This target is a nucleotidyltransferase from Archaea, a member of a broad class of enzymes that transfer nucleotides onto other molecules. The sequence used here may be only one domain of the protein. The binder is a small helical protein of 93 residues. All structures and outcomes below are computed, not measured: they are what a structure prediction model expects, and real binding may differ.

Target sequence: MNEVIDVLKEYSKAASSKLGKFTGILYGSMARGDYNIWSDIDFLVISDKLPENPLKRLEFLYSLTDTPIEVKGYTKNEFLKMIEKRNPLALDALVEGKVIVDDGFWQIAKNKFEEIKKKYELVKENKSWISLSMRRSFLKGQEKLPFTS

Starting binder sequence: MKYDEVFDRMEEIVDRLFERASKAGDEVSPLRIALFREIVRVAREQMKERGYSEDEALQLFSIAFKVYRRVRRSPEPVPIEEVVEEVLNEVFG

Modelled complex:
């Protein structure tokens, strides 16, 4: 674990020369404490200074390391939209993620997550996120629809 | 062809990663990156044959990492091509 954190802090220092302050989150199996330091590093970079072009963004993110880190980068607005759409990567990062660096955005993301979690009554079952409120609404809709058809 | 350009750029990223890892003096990192690079090449070939969109092509690294983790965790040598096919079917259906 300490070696992984050190690697990600070095990555973040390199990234900060272009991004300035940003939000960097370790997530996935390594954040859960599942083990294996070199094969399971999942890192999330959130910054409005990321290149808009997706390929240039990947080139930037992967230029900063000499080890196989799976890194994904989003702008702040992109990440908030992922939360609104209940994207599993975003939800997992917010529940299990370990903060490596933060520019203050992570609290905004957590607040949005709590809003969305409450709105949809989100729970994680069998490695999947489900909405208890949507499940109930679906079941009620089925009871109403077949009455007259 | 735009799909070939996207894939070429992604393979260049992996080649530069391999070069940096080789210079770092860590004996394990180059071997891990060499396996990842081979997986990327196989996945690119299968994704190209399937005719995925540019947005789907940008998932090449995510696909490659899923394959990489599965291959590493197997107690037996597995054909990379078969694992790539399985992962593509699971992700894109």
């Amino acid at each position: 674990m300490n070696e992984v954190i050190d690697v990600l802090k070095e990555y973040s220092k390199a990234a900060s020369s272009k991004l300035g302050k940003f939000t960097g989150i370790l997530y996935g199996s390594m954040a859960r404490g599942d083990y294996n330091i070199w094969s399971d590093i999942d890192f999330l970079v959130i910054s409005d200074k990321l290149p808009e072009n997706p390929l240039k963004r990947l080139e930037f993110l992967y230029s900063l390391t000499d080890t196989p880190i799976e890194v994904k980068g989003y702008t702040k607005n992109e990440f908030l939209k992922m939360i609104e759409k209940r994207n599993p990567l975003a939800l997992d990062a917010l529940v299990e993620g370990k903060v490596i660096v933060d520019d203050g955005f992570w609290q905004i993301a957590k607040n949005k997550f709590e809003e969305i979690k409450k709105k949809y009554e989100l729970v994680k079952e069998n490695k999947s996120w489900i909405s208890l409120s949507m499940r109930r609404s679906f079941l009620k809709g089925q009871e109403k629809l077949p009455f007259t058809s | 062809m735009k799909y070939d350009e996207v894939f070429d750029r992604m393979e260049e990223i992996v080649d530069r990663l391999f070069e940096r890892a080789s210079k770092a003096g860590d004996e394990v990192s180059p071997l891990r990156i060499a396996l990842f690079r081979e997986i990327v090449r196989v996945a690119r070939e299968q994704m190209k044959e399937r005719g995925y969109s540019e947005d789907e092509a940008l998932q090449l690294f995510s696909i490659a990492f899923k394959v990489y983790r599965r291959v590493r965790r197997s107690p037996e040598p597995v054909p990379i091509e078969e694992v790539v096919e399985e992962v593509l079917n699971e992700v894109f259906g």

The target's site has three neighboring parts. A helix offers the greasy side chains of Leu55 and Leu58, with Glu59 and Tyr62 alongside. The loop after it runs through Thr65, Asp66, Thr67, Pro68 and Ile69. A second loop carries Trp38, Ser39 and Asp40, close to the strand residues Asp42, Glu70 and Lys72. The site is therefore part greasy and part acidic.

The starting binder meets it with three helices. On helix 1, Arg9, Ile13, Leu17 and Arg20 face the target's helix and the start of its loop. On helix 2, Ile33 rests against the target's Pro68. On helix 3, Leu58, Phe61 and Phe65 supply greasy contacts, while Arg69 and Arg73 reach the acidic residues. This design is the first baseline.

Mutant 1: positions 9 and 17

What happens when two helix 1 residues are swapped for close relatives, p.Arg9Lys/p.Leu17Ile?

Result: the mutant ranks worse than the baseline, which stays as it is. In the baseline, Arg9 packs against the target's Leu55 and forms a salt bridge with Glu59, while Leu17 packs against Thr65 and Asp66. With both replacements the model gives no reliable placement for either side chain, so the new contacts cannot be read. Lysine keeps the positive charge, so loss of charge is not the explanation. The two replacements came together, and the decline cannot be assigned to either one.

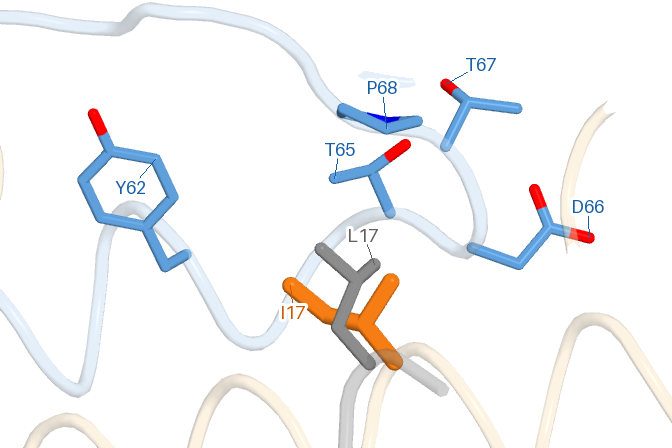
Close-up of p.Leu17Ile near the target's Tyr62, Thr65, Asp66, Thr67 and Pro68, with the old side chain gray, the new one orange and the target's residues blue. These views use one predicted model apiece and draw its polar contacts as dashes; the description keeps to bonds found in a majority of the models.

Mutant 2: position 17

Position 17 again, now alone: how does p.Leu17Met fare on helix 1?

Result: predicted binding is improved, and this mutant becomes the baseline. Leu17 packed against the target's Thr65 and Asp66. Met17 packs against Tyr62 and Thr65 instead, and Ile33 on helix 2 gains a contact with Asp66. A likely reason is that methionine's longer, greasy side chain can reach the aromatic Tyr62.

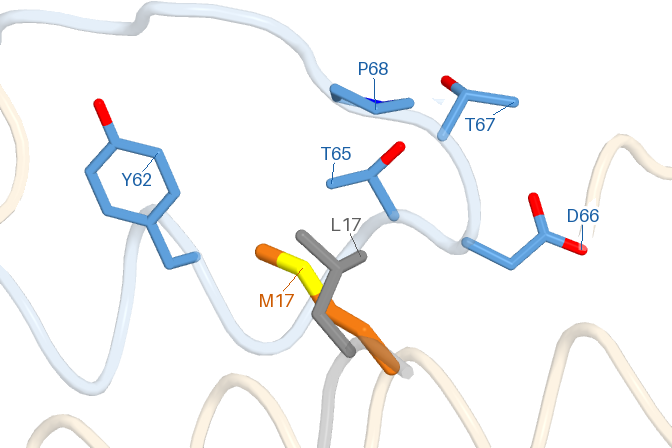
Close-up of p.Leu17Met beside the target's Tyr62, Thr65, Asp66, Thr67 and Pro68.

Mutant 3: position 6

Near the start of helix 1, does a much larger aromatic residue help, as in p.Val6Trp?

Result: the score is about the same, and the baseline is kept. Val6 packs against the target's Leu55. Trp6 still does, and its side chain adds a hydrogen bond to the backbone of Leu55. Elsewhere there is a trade. Arg9 packs on Glu59 rather than Leu55, Met17 exchanges Tyr62 for Pro68, Ile13 gains Ser63, and Arg20 loses its hydrogen bond to the backbone of Thr65. The local gain is probably offset by these shifts.

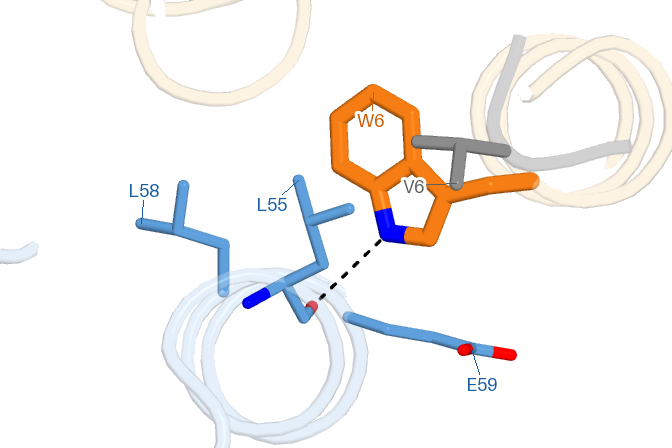
Close-up of p.Val6Trp, with the old binder laid onto the new pose, near the target's Leu55, Leu58 and Glu59.

Mutant 4: position 65

Can a smaller greasy residue stand in for an aromatic one on helix 3, as in p.Phe65Leu?

Result: the mutant is far inferior by the score, so the baseline does not change. Phe65 packs against four target residues: Tyr62, Pro68, Ile69 and Glu70. With leucine, the model offers no trustworthy position for the side chain. Leucine is greasy too, so the loss probably reflects the missing size and aromatic ring rather than polarity.

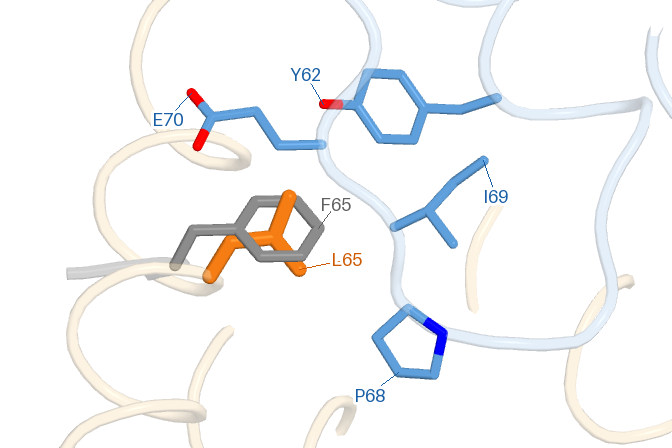
Close-up of p.Phe65Leu near the target's Tyr62, Pro68, Ile69 and Glu70.

Mutant 5: position 61

What does one added hydroxyl do one helical turn earlier, in p.Phe61Tyr?

Result: predicted binding is greatly reduced, and the baseline carries on. Phe61 packs against the target's Tyr62. Once it is tyrosine, its placement is too uncertain to interpret. The two side chains differ only by the hydroxyl, so the added polar group is the likely source of the trouble, although the contacts do not show how.

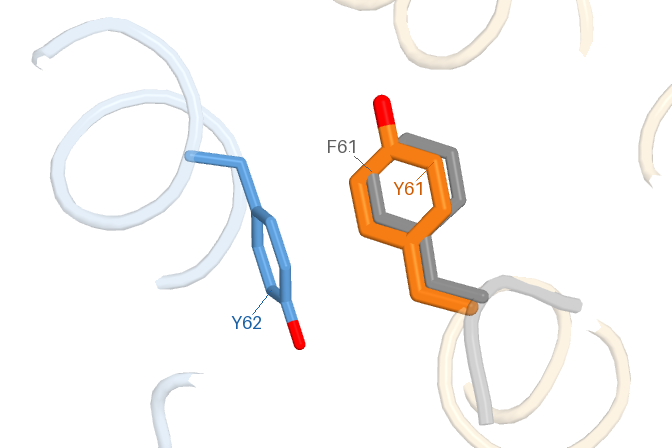
Close-up of p.Phe61Tyr beside the target's Tyr62.

Mutant 6: position 33

On helix 2, is there any benefit in an aromatic ring at p.Ile33Phe?

Result: the mutant underperforms the baseline in silico and is not carried forward. Ile33 packs against the target's Asp66, Thr67 and Pro68, and Phe33 touches the same three. Ser62 even gains a hydrogen bond to Glu70, while Ile13 loses its packing on Tyr62. The larger ring may disturb the neighboring helix, but these contacts do not fully explain the decline.

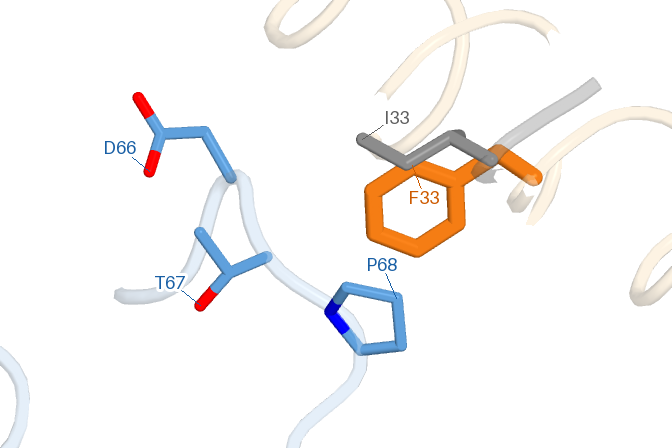
Close-up of p.Ile33Phe near the target's Asp66, Thr67 and Pro68.

Mutant 7: positions 65 and 72

What if leucine at position 65 is joined by a second leucine further along helix 3, as p.Phe65Leu/p.Arg72Leu?

Result: this mutant is predicted to bind worse than the baseline, which remains in place. Leu65 keeps the target's Pro68, Ile69 and Glu70 but loses Tyr62. Arg72 had a hydrogen bond to the backbone of Ile37, packing on Trp38 and a salt bridge with Asp40; Leu72 has only slight contact with Trp38. Among the other changes, Arg20 gains a salt bridge with Asp66, while Ile33 loses Asp66 and Thr67. Leucine at position 65 was harmful alone, so it may account for the decline. The effect of p.Arg72Leu is not isolated.

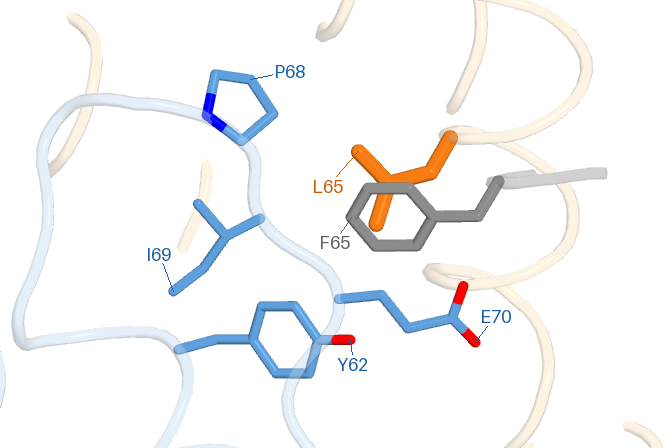
Close-up of p.Phe65Leu, from the double mutant, near the target's Tyr62, Pro68, Ile69 and Glu70.

Mutant 8: position 32

Does it matter if a charged helix 2 residue becomes a greasy one, p.Arg32Met?

Result: predicted binding is essentially unchanged, and the baseline stands. Arg32 packs against the target's Pro68; Met32 packs against Pro68 and also Trp38. The extra greasy contact brings no clear gain, which suggests that this position tolerates either side chain.

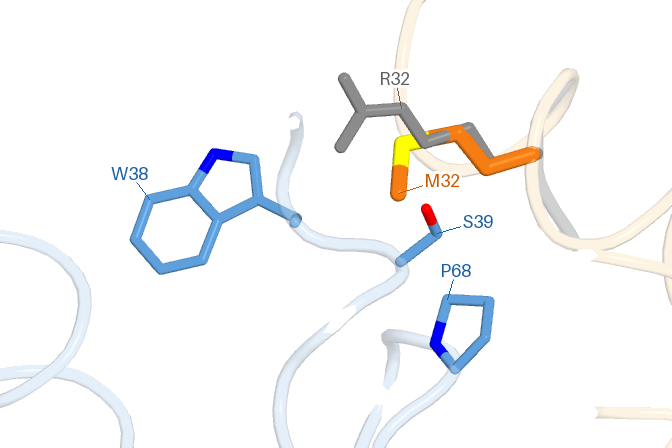
Close-up of p.Arg32Met near the target's Trp38, Ser39 and Pro68.

Mutant 9: position 13

In the middle of helix 1, is there room for a ring at p.Ile13Phe?

Result: the mutant ranks far worse, and the baseline is retained. Ile13 packs against the target's Glu59 and Tyr62. The model cannot place Phe13 with confidence, so no replacement contacts can be described. Phenylalanine is as greasy as isoleucine but bulkier, so size is the more likely problem.

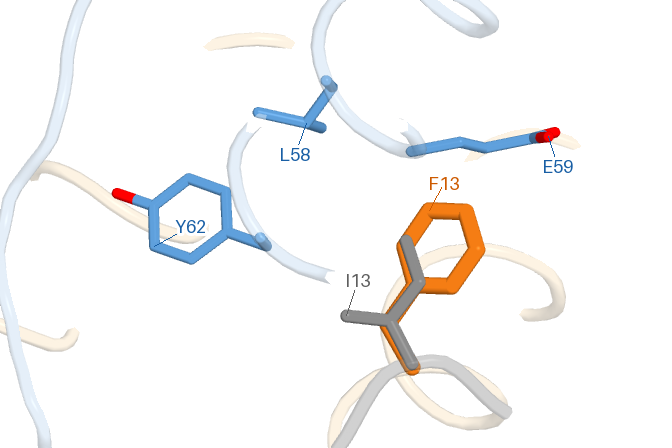
Close-up of p.Ile13Phe near the target's Leu58, Glu59 and Tyr62.

Mutant 10: position 10

Still on helix 1, how does a large aromatic residue with a hydroxyl behave at p.Met10Tyr?

Result: predicted binding is reduced, and the baseline holds. Met10 has only light contact with the target's Leu55 and Leu58. Tyr10 has no dependable position in the model. Its bulk and its polar hydroxyl are both plausible causes beside two leucines, and this mutant does not separate them.

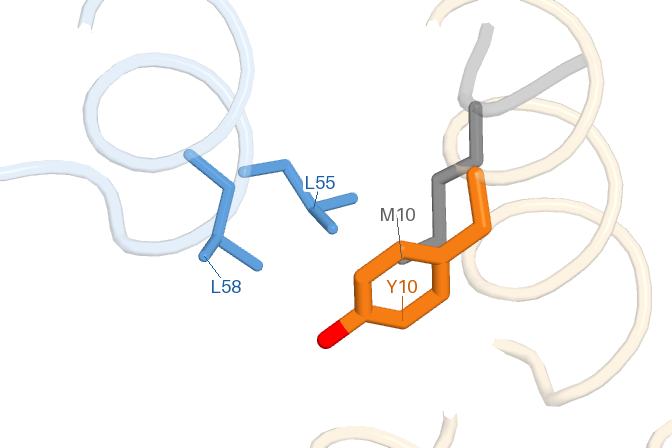
Close-up of p.Met10Tyr near the target's Leu55 and Leu58.

Mutant 11: position 72

Arg72 makes polar contacts near the end of helix 3. What follows from giving them up in p.Arg72Met?

Result: the mutant outperforms the baseline in silico and takes its place. Arg72 has a hydrogen bond to the backbone of the target's Ile37, packing on Trp38 and a salt bridge with Asp40. Met72 packs on Ser39 instead, and Tyr68 gains contact with Ser39 as well. The listed contacts do not explain a gain. One possibility is that the charge at position 72 is dispensable because other arginines lie near the same acidic patch.

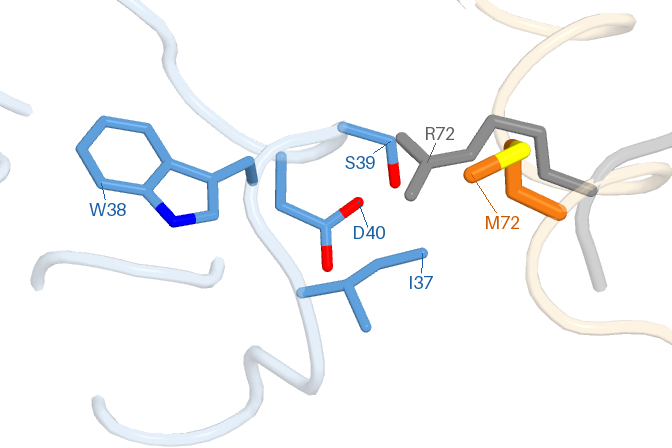
Close-up of p.Arg72Met near the target's Ile37, Trp38, Ser39 and Asp40.

Mutant 12: positions 13 and 24

Helix 1 now takes two replacements, one trimming a greasy residue and one adding a charge: where does p.Ile13Val/p.Ala24Arg rank?

Result: it is superior by the score and becomes the new baseline. Val13 keeps the contacts of Ile13 with the target's Glu59 and Tyr62. Ala24 had only a faint contact with Asp66, whereas Arg24 packs on it and forms a salt bridge. Arg9 also gains packing on Glu59. Pairing a positive side chain with an acidic one fits the improvement, but the replacements were made together, so neither can be given the credit.

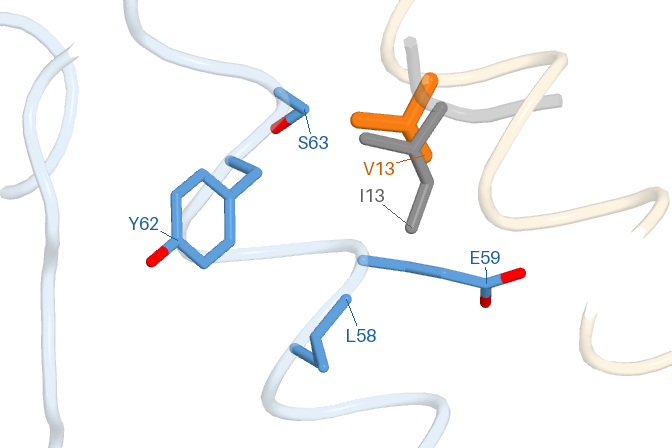
Close-up of p.Ile13Val near the target's Leu58, Glu59, Tyr62 and Ser63.

Mutant 13: position 10

Position 10 returns with a compact greasy residue: what does p.Met10Leu do?

Result: the mutant is predicted to bind better, so it is now the baseline. Met10 packs on the target's Leu58, and Leu10 packs on both Leu55 and Leu58. A branched greasy side chain probably suits this pair of leucines.

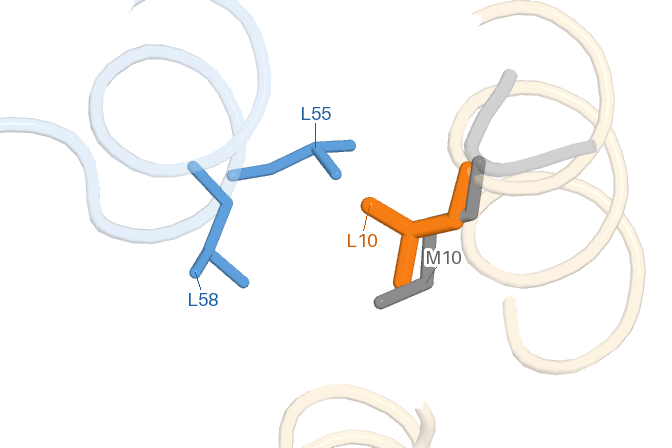
Close-up of p.Met10Leu beside the target's Leu55 and Leu58.

Mutant 14: position 62

On helix 3, does a negative charge find a partner at p.Ser62Asp?

Result: the ranking barely moves, and the baseline is unchanged. Ser62 lies at the edge of the target's Glu70 and Lys72. Asp62 forms a salt bridge with Lys72 but also places its negative charge close to that of Glu70. Attraction and repulsion may roughly cancel.

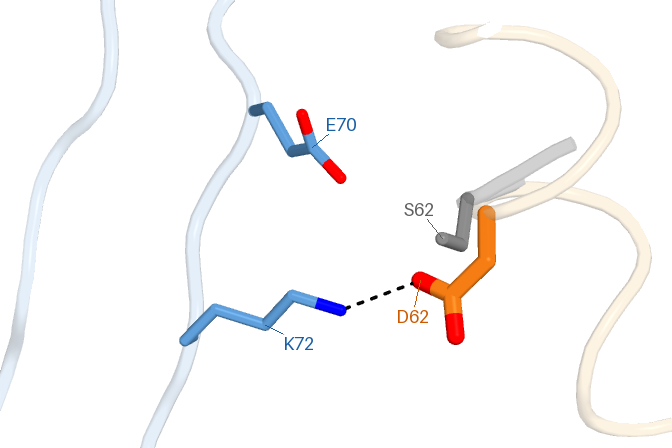
Close-up of p.Ser62Asp near the target's Glu70 and Lys72.

Mutant 15: position 65

How much depends on the side chain at position 65 if it shrinks to a small polar one, p.Phe65Ser?

Result: the mutant ranks far worse, and the baseline remains. Phe65 packs on the target's Tyr62, Pro68, Ile69 and Glu70, but Ser65 keeps only Glu70. Phe36 gains Pro68 and Ser62 gains a hydrogen bond to Glu70, while Met17 loses Thr65. Those gains do not make up for the loss, probably because serine is too small and polar to fill the greasy contact.

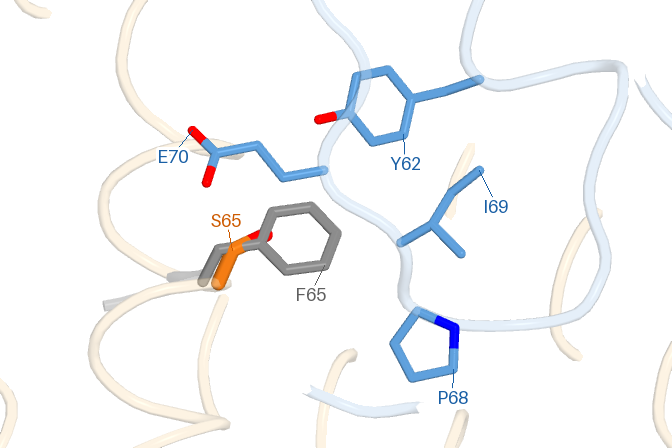
Close-up of p.Phe65Ser near the target's Tyr62, Pro68, Ile69 and Glu70.

The overall best

The best design is the mutant that introduced Leu10. It also carries Val13, Met17, Arg24 and Met72, and it ranks far better than the starting binder in the predictions.

Final binder sequence: MKYDEVFDRLEEVVDRMFERASKRGDEVSPLRIALFREIVRVAREQMKERGYSEDEALQLFSIAFKVYRRVMRSPEPVPIEEVVEEVLNEVFG

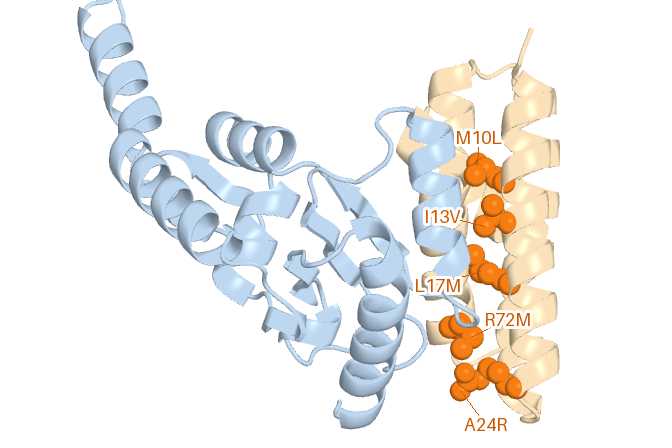
The whole final complex, with the target pale blue, the binder pale orange and the side chains that differ from the start shown as orange spheres.

What this target wants from a binder

The predictions favor a greasy core with positive charge around it. On helix 3, Phe65 is the clearest requirement: leucine and serine each cost a great deal alone. Phe61 should stay free of a hydroxyl. On helix 1, leucine at position 10 suits the target's Leu55 and Leu58, and methionine at 17 suits Tyr62 and Thr65. Position 13 favors a modest branched residue and strongly disfavors phenylalanine. On helix 2, isoleucine at 33 is preferred to phenylalanine.

Positive side chains have natural partners in the target's acids: Arg9 with Glu59, Arg24 with Asp66, and Arg69 and Arg73 with the patch around Asp40. The support is uneven, however. Arg24 arrived together with Val13, Lys9 was tried only alongside Ile17, and positions 69 and 73 were never varied. Nor does every charge help, since methionine outranks arginine at position 72.

Positions 6, 32 and 62 accepted the replacements tried with little change, so they look like poor places to seek large gains. The main things to avoid are shrinking Phe65, adding a hydroxyl at 61, and forcing aromatic bulk into positions 10, 13 or 33.